Reading a nanobody interface against a reverse transcriptase Ty1/copia-type domain-containing protein

The target is a reverse transcriptase Ty1/copia-type domain-containing protein from Pentapetalae, possibly just one domain of it. The site is mostly helical, mixing greasy and charged side chains, with a short strand and loops alongside.

Target sequence: MIDCRPVDSPMDPNQKLTTEEGELFSDPERYRRLVGKLIYLTITRPDLSFAVGVVSQFMQAPCVGHWNAIIRILRYVKKAPGQGLLYEEKGSLQVSGYCDADWAGSPIDRRSTTGYCVFLGGNIISWKSKKQNVVARSTAEAEYRAMASLTCELIWVKQFLQELNFCDIQSMKMYCDNQAALHIASNPVFHERTKHIEIDCHFVREKLLSKEICTEFVGSNDQLADMLTKSLRGPRIEFICSKLGTYNLYAPA

Starting nanobody: QVQLQESGGGLVQAGGSLRLSCAASGRTDDIEYVGWFRQAPGKEREFVAAIIFKVNETKYVDSVKGRFTISRDNSKNTVYLEMNSLKPEDTAVYYCGARAETPLGGGVYETDDYWGQGTQVTVSS

Numbering runs sequentially along each chain, without an antibody scheme. The site's helices include target residues C152 to Q159 and K195 to K207, and its strand covers K128 to K131. All structures and outcomes here are computed, and no affinity has been measured. Each step mutates the template, the best nanobody so far.

What does E57T do in CDR2? Result: computed binding goes down. The glutamate forms a salt bridge with target K207, which the short, neutral threonine cannot supply. That loss is a plausible cause, but the mutant's placement is too uncertain to read its contacts.

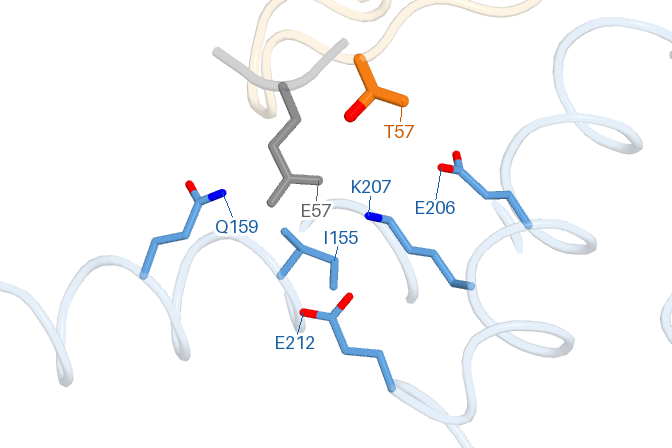
E57T near target E206, K207 and E212, with the old side chain gray, the new one orange and target residues blue. Dashes in these pictures mark polar contacts in a single prediction; the description keeps to bonds found in a majority of the models.

What about E110Y, in CDR3? Result: computed binding holds level. The glutamate pairs with target R111, whereas tyrosine only grazes target K131 and N133. This salt bridge seems dispensable, and the template stays.

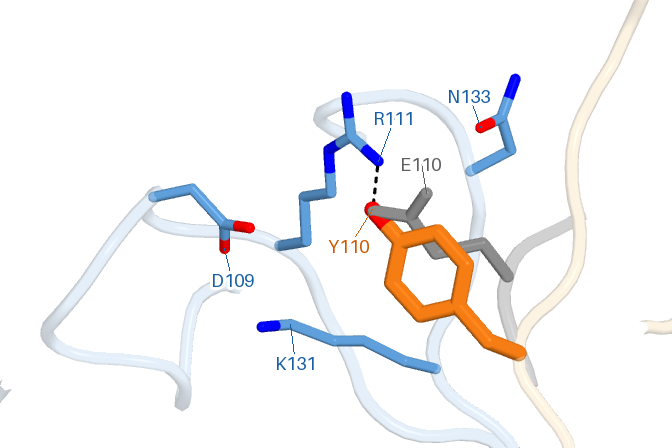
E110Y beside target R111, K131 and N133.

Next door, how does T111N fare? Result: computed binding is about the same. Threonine rests against target K130 and makes backbone hydrogen bonds with K131 and N133, while asparagine keeps only a contact with N133. Binder D113 takes over D112's hydrogen bond to that residue, so the loop may compensate.

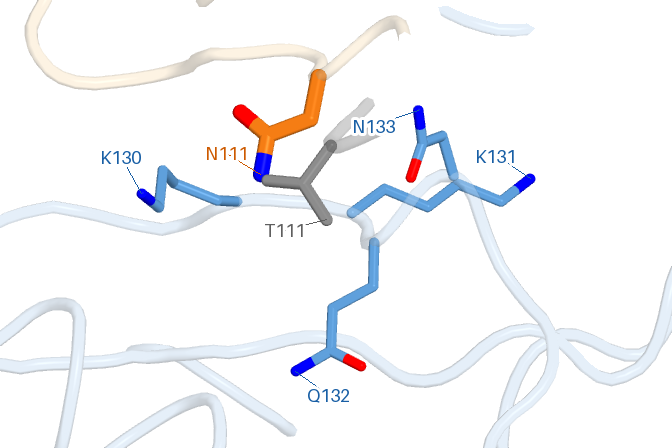
T111N with target K130, K131 and N133.

What happens with V55F in CDR2? Result: computed binding goes down sharply. Valine nestles against target I155, W156 and Q159, with a backbone hydrogen bond to Q159. The mutant cannot be placed reliably, but a rigid phenyl ring may be too bulky here.

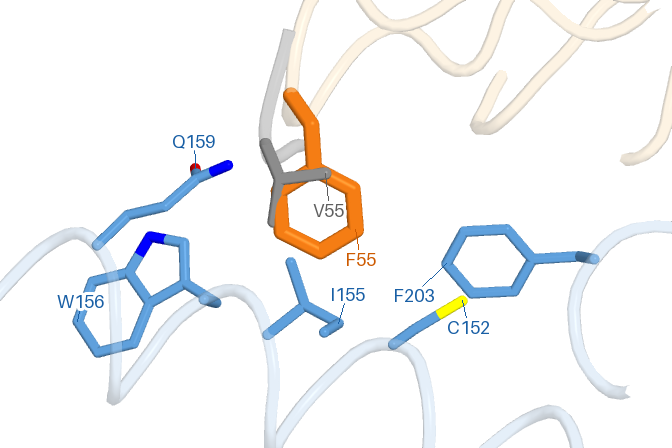
V55F among target I155, W156 and Q159.

How does the same loop take I52D? Result: down goes computed binding. Isoleucine lies against target F203, and aspartate would bring a charge to that greasy surface, where shedding water is costly. This remains an inference, since the mutant's pose is uncertain.

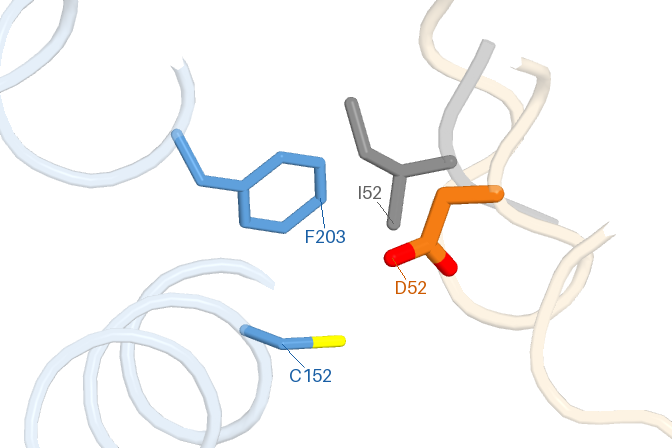
I52D near target C152 and F203.

And K54H, also in CDR2? Result: computed binding goes down. Lysine lays its long chain against target C152 and W156 and forms a salt bridge with E153. The shorter, mostly neutral histidine probably cannot do both jobs, though no dependable pose shows this.

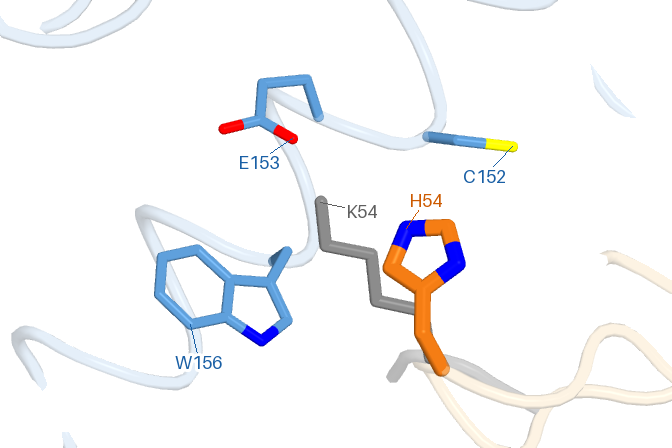
K54H with target C152, E153 and W156.

What does V55I do? Result: computed binding goes up, and this becomes the template. Isoleucine keeps valine's contacts with target I155, W156 and Q159 and also reaches F203. Elsewhere, binder A50 meets target I199 and binder V108 leaves target G53. One extra carbon seems to fill space that cannot take a whole ring.

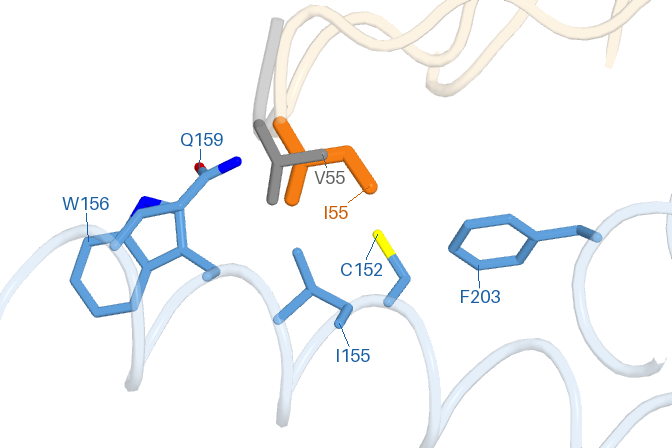
V55I among target I155, W156, Q159 and F203.

Back in CDR3, what comes of E110V? Result: computed binding hardly moves. In this template the glutamate merely brushes target K131, as does valine. Together with the tyrosine result, this suggests that the side chain contributes little.

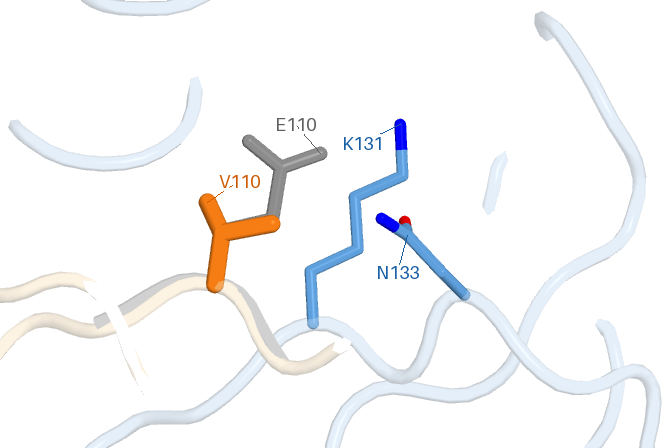
E110V near target K131 and N133.

How does E57L compare with the template? Result: computed binding goes down. The salt bridge with target K207 shrinks to a glancing contact, and binder F47 loses touch with target E198. Leucine is close to glutamate in size, so the missing charge is the likelier cause.

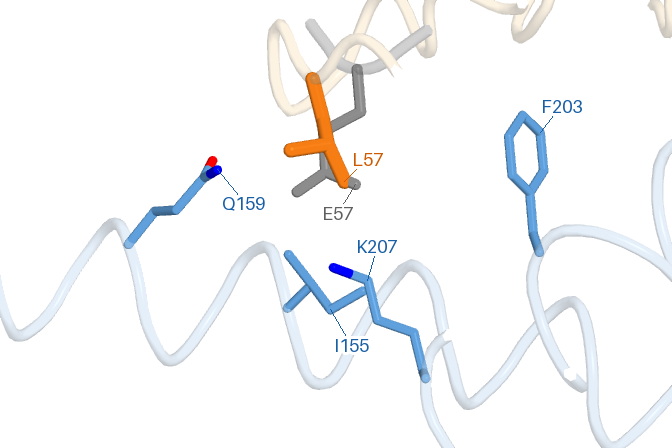
E57L beside target F203 and K207.

What follows from G107D in CDR3? Result: no real change in computed binding. Aspartate keeps glycine's backbone hydrogen bond with target S129 and adds packing and a hydrogen bond to W127, while binder V108 regains target G53. The contacts do not explain why this brings no gain, and the template keeps glycine.

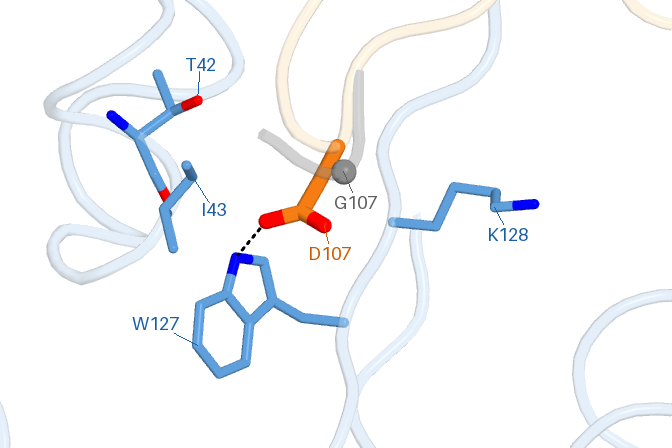
G107D near target W127 and K128.

What does CDR2 make of I52F? Result: computed binding goes up, giving a new template. Isoleucine touches target F203, whereas phenylalanine spans both F203 and I199. Binder E110 also gains a hydrogen bond to target N133. Covering more greasy surface is the likely benefit, which fits the setback with aspartate.

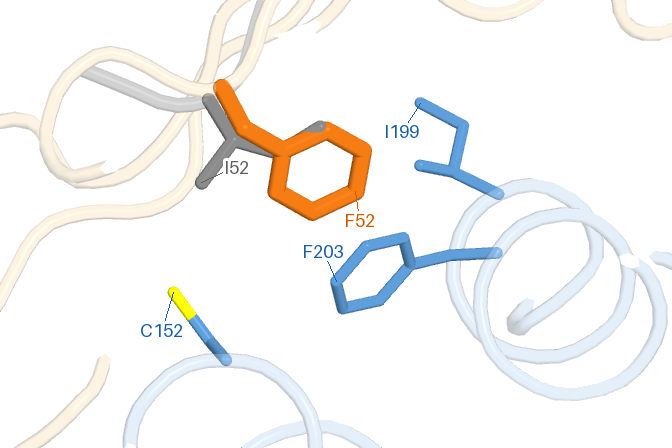
I52F with target I199 and F203.

Now, what about E57S? Result: computed binding goes down. Serine gives up the salt bridge and only skims target K207 and F203. Hydrogen bonds from binder Y33 to target D200 and binder E110 to target N133 also disappear. Threonine, leucine and serine all lack glutamate's negative charge, which probably accounts for their shared outcome.

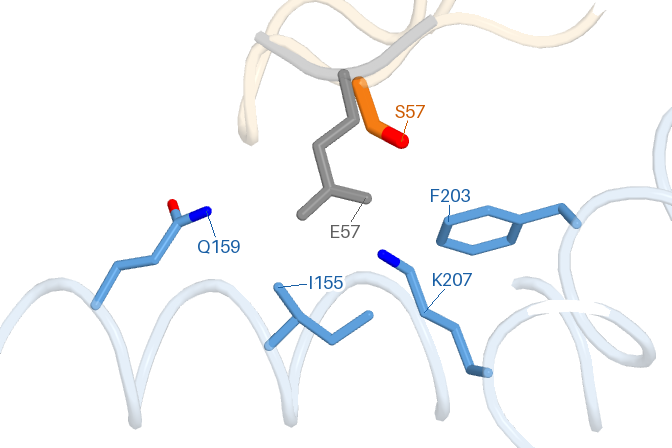
E57S near target F203 and K207.

What is the effect of D113Y in CDR3? Result: computed binding goes down steeply. Aspartate touches target V134 and forms a salt bridge with R145, but tyrosine keeps only V134. Binder R99 also shifts from near target R145 toward K130 and S149. An acid seems important among these positive charges, though tyrosine's bulk may also matter.

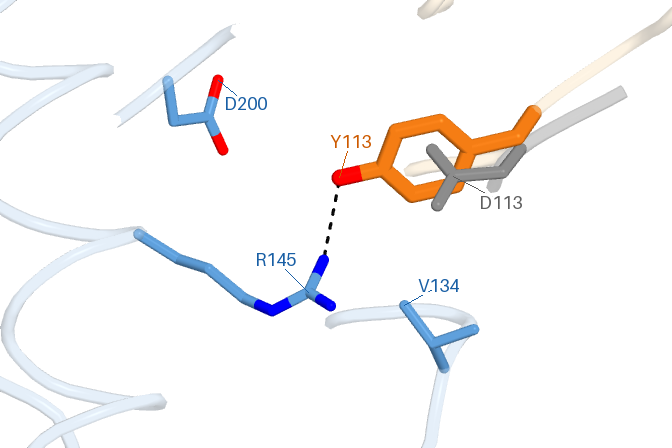
D113Y with target V134, R145 and D200.

Where does K59H, in CDR2, lead? Result: computed binding goes up by a large margin, and the mutation joins the template. Lysine touches target F203 and forms a salt bridge with E206, but sits close to positively charged K207. Histidine keeps the F203 contact and hydrogen bonds to E206, probably with less repulsion. The backbone of binder Y60 also gains a hydrogen bond to target H202, while binder E57 moves near the like-charged target E212.

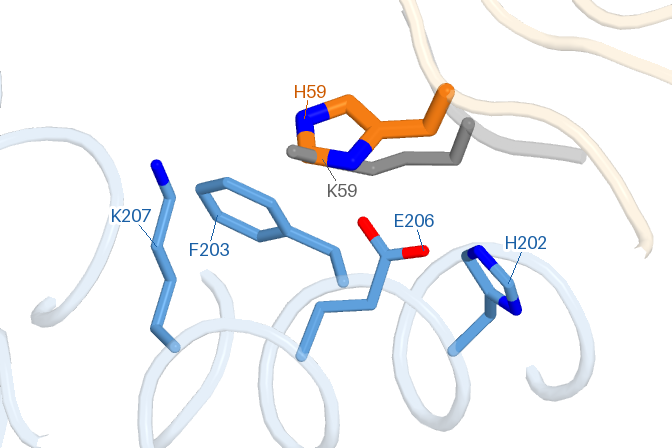
K59H among target H202, F203, E206 and K207.

What does G105E do in CDR3? Result: computed binding stays about level. Glycine scarcely meets target I39, while glutamate lies against I39 and M59. Binder R45 and V108 gain contacts with target K195 and S129, respectively. Placing a charge against greasy residues may offset the added contact, and the template is unchanged.

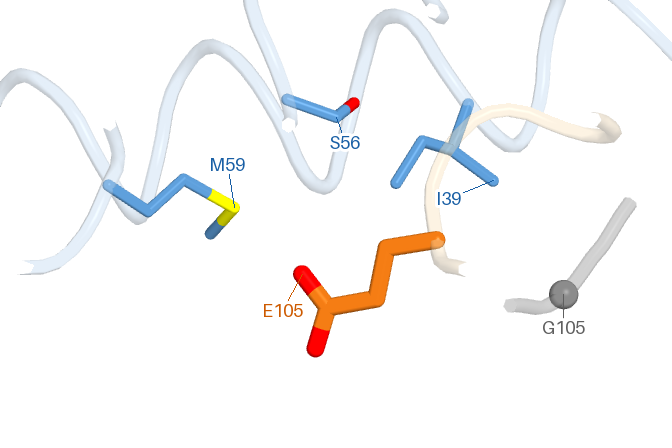
G105E near target I39 and M59, with the old binder laid onto the new pose.

And V108I, in the same loop? Result: computed binding is essentially unchanged. Valine lightly touches target S49, G53 and S129, whereas isoleucine settles against S49, V52 and G53. Binder G107 regains its backbone hydrogen bond with target S129. The contacts leave the flat outcome unexplained, and valine stays.

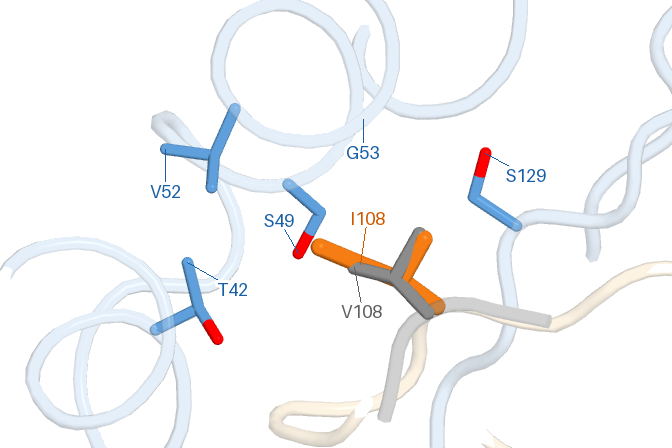
V108I with target S49, V52, G53 and S129.

The best design overall carries V55I, I52F and K59H, all in CDR2. Its computed binding is far above that of the starting nanobody, and its interface is predicted with confidence.

Final nanobody: QVQLQESGGGLVQAGGSLRLSCAASGRTDDIEYVGWFRQAPGKEREFVAAIFFKINETHYVDSVKGRFTISRDNSKNTVYLEMNSLKPEDTAVYYCGARAETPLGGGVYETDDYWGQGTQVTVSS

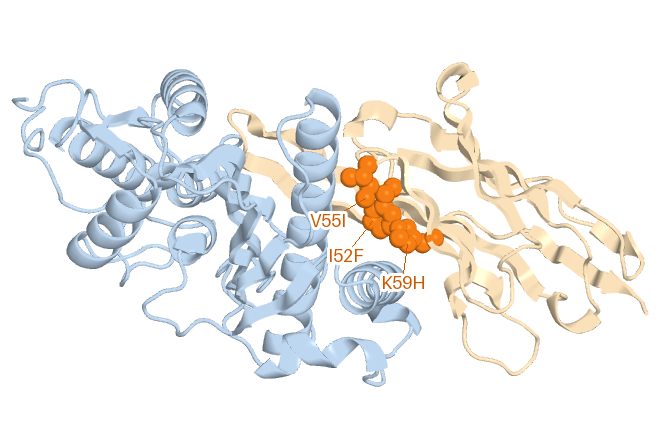
The whole final complex, with the target pale blue, the binder pale orange and the side chains that differ from the start as orange spheres.

So what does this target want? The predictions favor close hydrophobic cover of its helices: an aromatic ring at binder position 52 across target I199 and F203, and a medium, branched side chain at binder position 55 against target I155, W156 and F203. At binder position 59 they favor histidine, which bonds to target E206 without bringing a full positive charge near K207.

They also favor keeping binder K54 with target E153, binder E57 with target K207, and binder D113, which pairs with target R145 when tested, although that bridge is not seen in the final model. Binder Y33, F37, F47, R99, E101 and Y109 also line the modelled interface but are untested. Binder positions 105, 107, 108, 110 and 111 tolerate the mutations tried, with no predicted gain even where contacts are added. On these predictions, avoid an acid at binder position 52, a bulky ring at 55, and loss of the charge at 54, 57 or 113.